Nanobody substitutions against a tRNA methyltransferase

The target is tRNA (cytidine(34)-2'-O)-methyltransferase from Burkholderia cenocepacia: MFNVVLVAPEIPPNTGNVIRLCANTGAHLHLIEPLGFPLDDARMRRAGLDYHEYAQMRVHRDWDAFVAAETPDPARMFAFTTRGSGRFHDHAFLSGDWFVFGSETRGLPAELLERFPNEQRVRLPMRPDNRSLNLSNTVAVVVFEAWRQAGFEGGA

The starting nanobody is: DVQLVESGGGLVQPGGSLRLSCAASGFTDGRDVDGWFRQAPGKEREFIGTISSSGGLTWYAVSEKGRFTISRDNSKNTLYLQMNSLRPEDTAVYYCARTVRGSSGEVKKYWGQGTLVTVSS

The two are predicted to dock like this:
């Protein structure tokens, strides 16, 4: 079981895709405000989501509120950034790990990213001189690699 | 069966220092996350910071200005809060907490009874 954290996601369809991804993989989803996607049933239904897909999702007003409420293990939080020192697939992920992603246009705030140890800042490899991947695609790749390492436990 | 007991609170003058201790007992499998919180009179409980079970990594509240340091001694199962340059607004009951996470992601916090810190001339 893994935990996904989106810091200030900006684009509602991307967040909707991540909500569905987490529901389908059993990952726990956390959003840190501000959001580009309001959390009312009408907007969620327009995004094509069923209530059971977002009922367990948690929203936090800021990073401190997230840490206070969820108390993630500081040694098991991984920031995903294009400037990460290691490739994500070279990391050994464990159940209960926290995967932290920034906004679509700005990534993680620099002051937050600096608080992660270098070895906990990871990237997805890409061909040189290309645009970064869409947020929802990035999350999906990370969650499925971590789940592959766990032998797809709980999957069919 | 997790018990936490804070100690070291008391009266201190502004600019002074104080070290709080939190003695933990009960089972731990090394995956628990410990932290310090405080509650000033008439205010909600406020997050100060957390520390990994190994004691090597900490997360302080973003609002924290570097006057407080969290540490732990695993051989004594004890968590510490070193507070420096204390100010009257630091007057509060200080709590330690141990967080246990279940297999389905549910969080349970165990709280100590608190220790009062009063910063006054």

The site centres on a target helix and the loop after it, from W63 to M77. Nanobody framework residues F37, F47 and V62 lie against the helix, CDR2 covers the patch around target P74, and CDR3 reaches target E70 and T71. Numbering is sequential along each chain, with no antibody scheme. Every structure and effect described here is computed, and none comes from a binding measurement.

The first design makes R101->I and K109->L in CDR3. R101 has a salt bridge and a backbone hydrogen bond to target E70 and rests against target W98, while K109 bonds to the backbone of target A68. Predicted affinity decreases. Both new side chains only graze the target, and the likely cost is that neither can donate a hydrogen bond. The start remains the current lead.

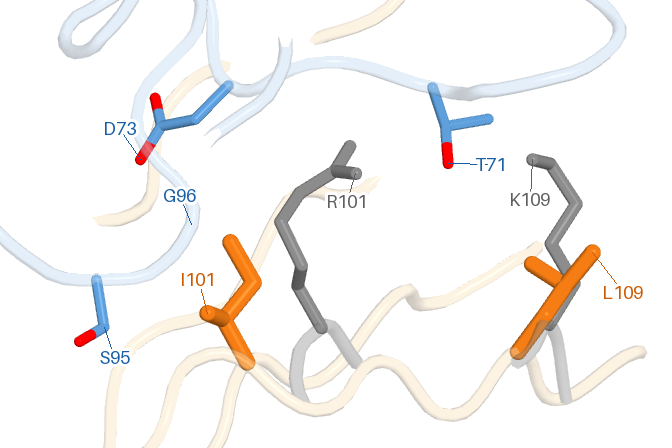
R101->I and K109->L near target T71, D73, S95 and G96, with old side chains gray, new ones orange and target residues blue. These views use one predicted model apiece and draw its polar contacts as dashes; only those that persist from model to model count as bonds in the text.

Next come S54->T, G102->T and S103->R, of which only S103 reaches the target, brushing M1. Predicted binding is essentially unchanged. T54 skims target A75 and R103 stays loosely by target M1, so these positions seem too peripheral to contribute much.

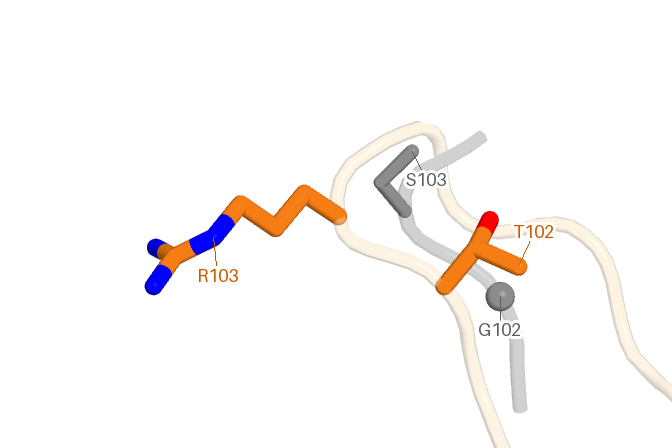
S103->R and G102->T, with no target residue near enough to draw.

The third design combines S103->R, S104->G and V107->L. The backbone of S104 bonds to target H28, while S103 and V107 lightly touch target M1 and E70. By the score it is level with the current lead. Glycine keeps the bond, which needs no side chain. L107 settles against target E70, but CDR2 loses contact with target L112 and P117, perhaps offsetting that gain.

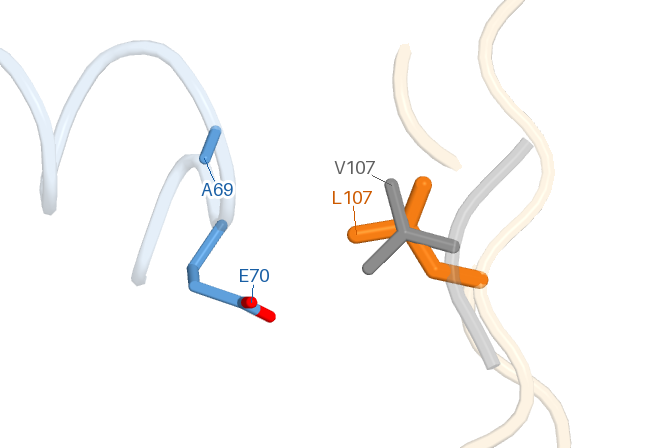
V107->L beside target A69 and E70.

S52->Y and K109->A replace a serine lying against target P74 and the lysine bonded to target A68. This design is predicted to bind far more weakly. The nanobody cannot be placed reliably, so there are no new contacts to read. One possibility is that tyrosine is too large to sit so close to the target loop.

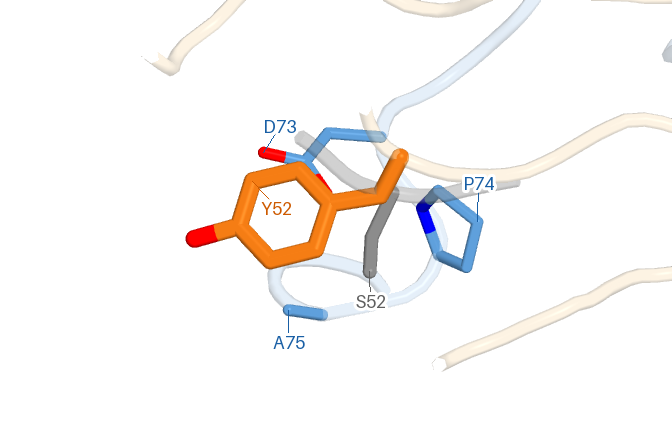
S52->Y with target D73, P74 and A75.

The fifth design carries T99->S, V107->L and K108->Y. T99 touches and hydrogen-bonds to target T71, V107 grazes target E70, and K108 has no regular partner. Predicted affinity decreases sharply, again without a dependable model of the complex. V107->L is tolerated in the third design, which casts suspicion on the other two substitutions or on the combination.

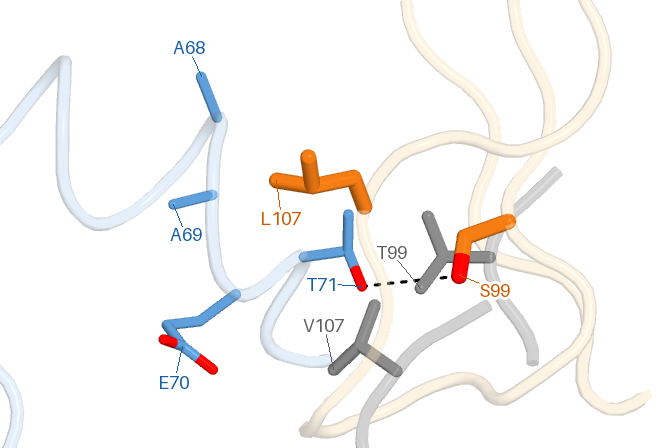
T99->S and V107->L along target A68 to T71.

W59->Q, R101->L and S104->N alter the CDR3 partners of target E70 and H28, along with a CDR2 tryptophan nestled among target W63, P74, M77, L112, R115 and F116. The result is a poorer predicted binder. Q59 bonds to target W63 and touches P74 but leaves most of this largely nonpolar patch uncovered. L101 and N104 also lose their predecessors' bonds, so any of the three could contribute.

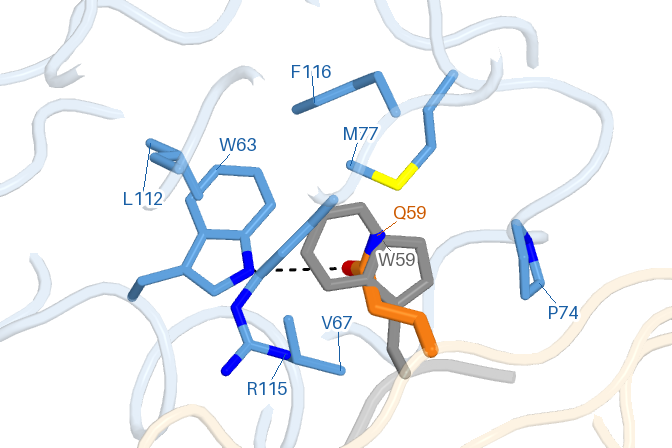
W59->Q among target W63, V67, P74, M77, L112, R115 and F116.

The seventh design changes the same residues, with the same original partners, through W59->L, R101->K and S104->Q. It is far inferior by the score. L59 reaches only target V67 and P74. K101 bonds to the backbone of target E70 and T71 but lacks the salt bridge and the W98 contact, and Q104 keeps the bond to target H28. Reduced packing may matter, though the contacts do not explain why this fares so badly.

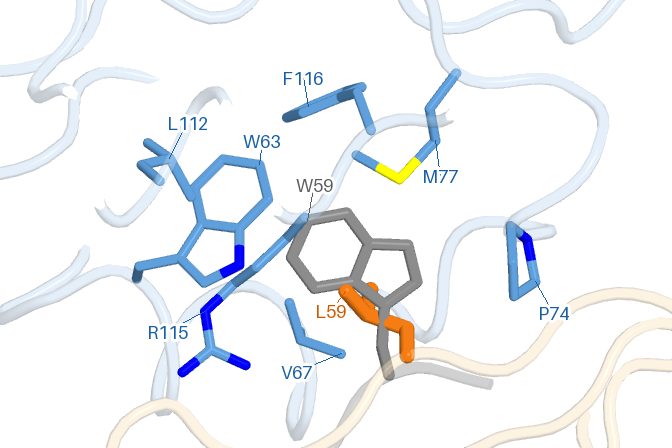
W59->L in the patch around target W63, V67, P74 and M77.

S54->T, V107->L and K109->I involve a free serine, the valine near target E70 and the lysine bonded to target A68. Predicted affinity holds about steady. L107 and I109 make only glancing contacts, and the lysine's bond is gone. That bond therefore looks dispensable, which points toward R101->I and S52->Y as the costly parts of the earlier pairs.

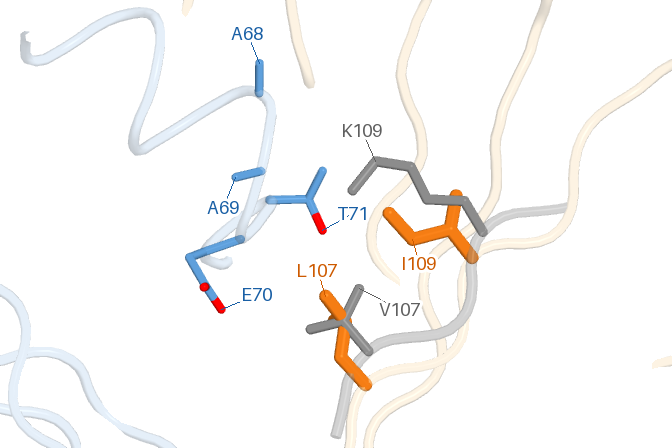
K109->I and V107->L beside target A68 to T71.

The ninth design, still built on the start, makes D32->F, G102->T and S104->G. Only S104 has a consistent partner, target H28. The set is predicted to improve binding slightly and becomes the current lead. None of the new residues holds a target contact. Elsewhere, nanobody R31 bonds to the backbone of target S95, and R101 trades its salt bridge and W98 contact for a bond to the backbone of target T71. The effect may be indirect, through loop shape.

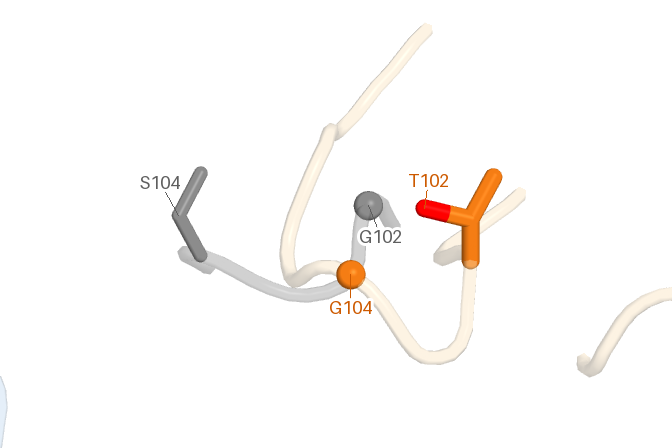
S104->G and G102->T, with no target residue within drawing range.

On this lead, S52->K, W59->F and K109->I replace the serine skimming target D73 to A75, the tryptophan in the nonpolar patch and the lysine bonded to target A68. They are predicted to impair binding severely, and the modelled placement is too uncertain to interpret. Since K109->I is tolerated earlier, crowding at 52 or a smaller ring at 59 is the likelier cause.

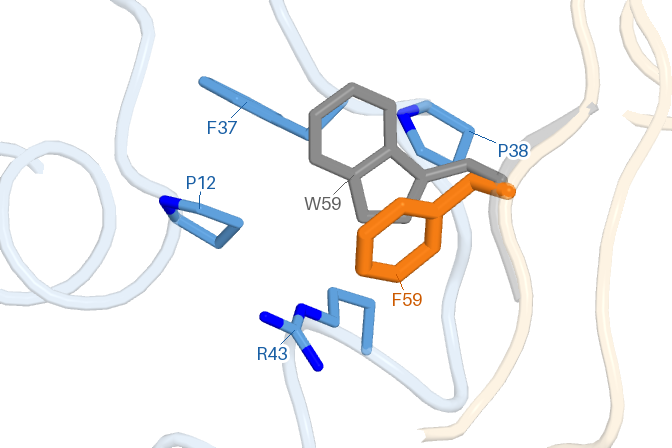
W59->F, drawn with target P12, F37, P38 and R43.

The eleventh design makes S54->T, T99->S and V107->L. In the current lead T99 bonds to target T71, and the other two have no lasting contacts. It is predicted to bind more tightly, and all three substitutions carry forward. S99 keeps the hydroxyl and the bond, L107 lies against target E70, and R101 regains its salt bridge there, while T54 stays free. A better fit around the helix end is plausible. The fifth design shares both CDR3 substitutions, so K108->Y now looks more suspect, although the backgrounds differ.

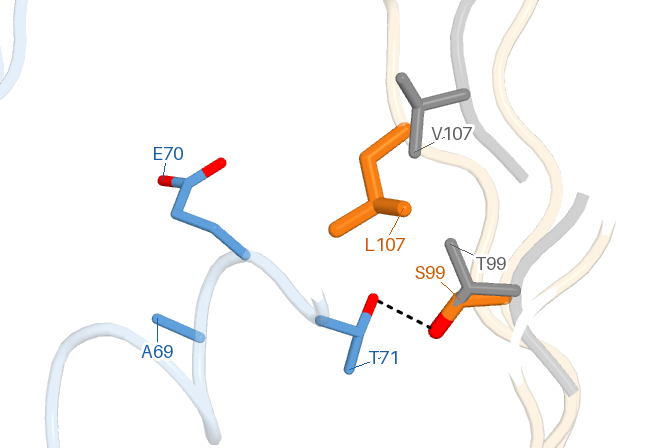
T99->S and V107->L with target A69, E70 and T71.

G55->R and K108->T change two residues that do not engage the target. Predicted affinity increases slightly, making this the current lead. R55 forms a salt bridge with target E119, and nanobody S52 now hydrogen-bonds to target D73. T108 finds no partner, so the new charge pair is the more obvious explanation, though it is not tested alone.

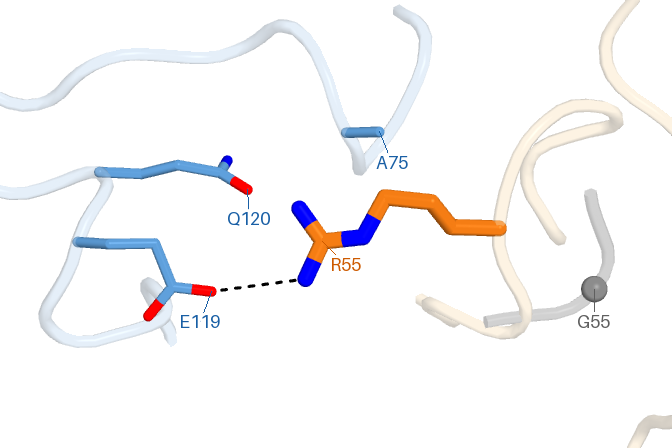
G55->R near target A75, E119 and Q120.

The thirteenth design has R31->E, T54->N and W59->L. R31 sits near the like-charged target R76, T54 brushes target D73 and A75, and W59 fills its usual patch. The prediction hardly moves, and the lead stays. E31 swaps one like-charged neighbour for another, target D73. N54 rests on target A75, and L59 covers target V67, P74 and M77. Leucine can evidently serve at 59 in this setting, perhaps because it retains M77 or because the other substitutions compensate.

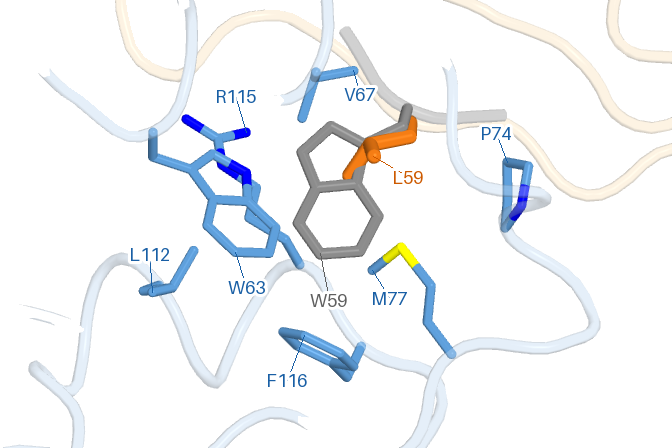
W59->L with target residues including V67, P74, M77 and F116.

L57->W, W59->V and G104->Q replace the leucine on target P74, A75 and P117, the nearby tryptophan, and a glycine grazing target H28. This design is inferior by the score. W57 extends to target E119 and Q120, but V59 reaches only target V67 and P74, and Q104 stays marginal. Extra contact at the rim apparently does not repay the loss in the middle.

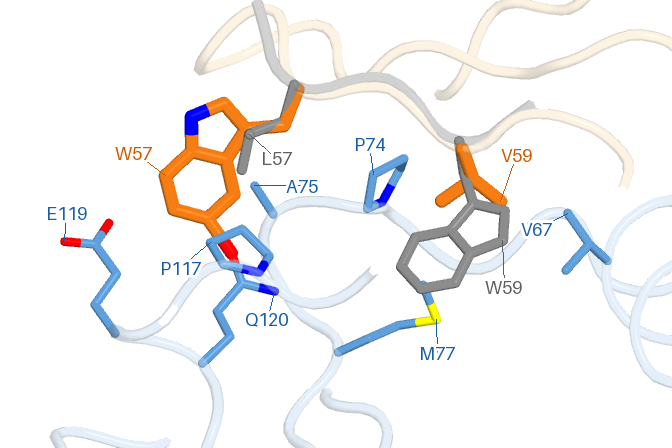
W59->V and L57->W with target V67, P74, A75, M77, P117, E119 and Q120.

S52->W, R55->T and S99->N change the polar partners of target D73, E119 and T71, respectively. Predicted affinity decreases greatly. W52 lies along target P72 to P74 and bonds to the P72 backbone, but all three original polar interactions disappear, as does the salt bridge from R101 to target E70. Those losses probably outweigh the added packing, though no single substitution can be blamed.

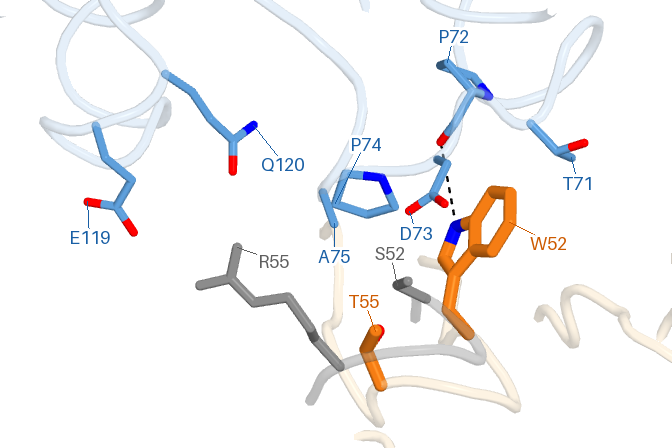
S52->W and R55->T with target T71 to A75, E119 and Q120.

The best overall is the twelfth design, a far better predicted binder than the start, with a confidently modelled interface. It carries D32->F, S54->T, G55->R, T99->S, G102->T, S104->G, V107->L and K108->T.

Its sequence is: DVQLVESGGGLVQPGGSLRLSCAASGFTDGRFVDGWFRQAPGKEREFIGTISSTRGLTWYAVSEKGRFTISRDNSKNTLYLQMNSLRPEDTAVYYCARSVRTSGGELTKYWGQGTLVTVSS

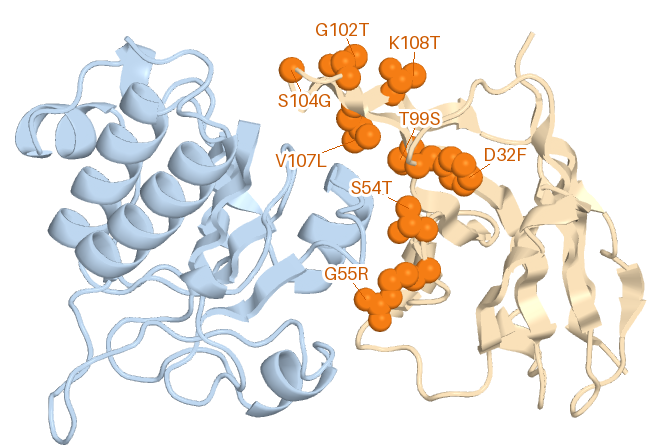
The whole final complex, with the target pale blue, the nanobody pale orange and side chains that differ from the start as orange spheres.

For this target, the predictions favor a hydrophobic centre with polar contacts around it. Nanobody W59 and L57 cover the patch around target P74, while F37 and F47, never varied here, lie on the helix. Tryptophan is the safest choice at 59, with leucine tolerated in only one of two settings. Around that centre, the favored residues are a small serine at 52 by target D73, arginine at 101 and leucine at 107 by target E70, a hydroxyl side chain at 99 for target T71, and arginine at 55 for target E119. Nanobody positions 54 and 102 to 104 appear more forgiving, and 109 accepts isoleucine.

The predictions argue against bulky residues at 52, small or polar ones at 59, replacing R101, and possibly tyrosine at 108. Because every design changes several residues at once, each of these preferences is an inference from combinations.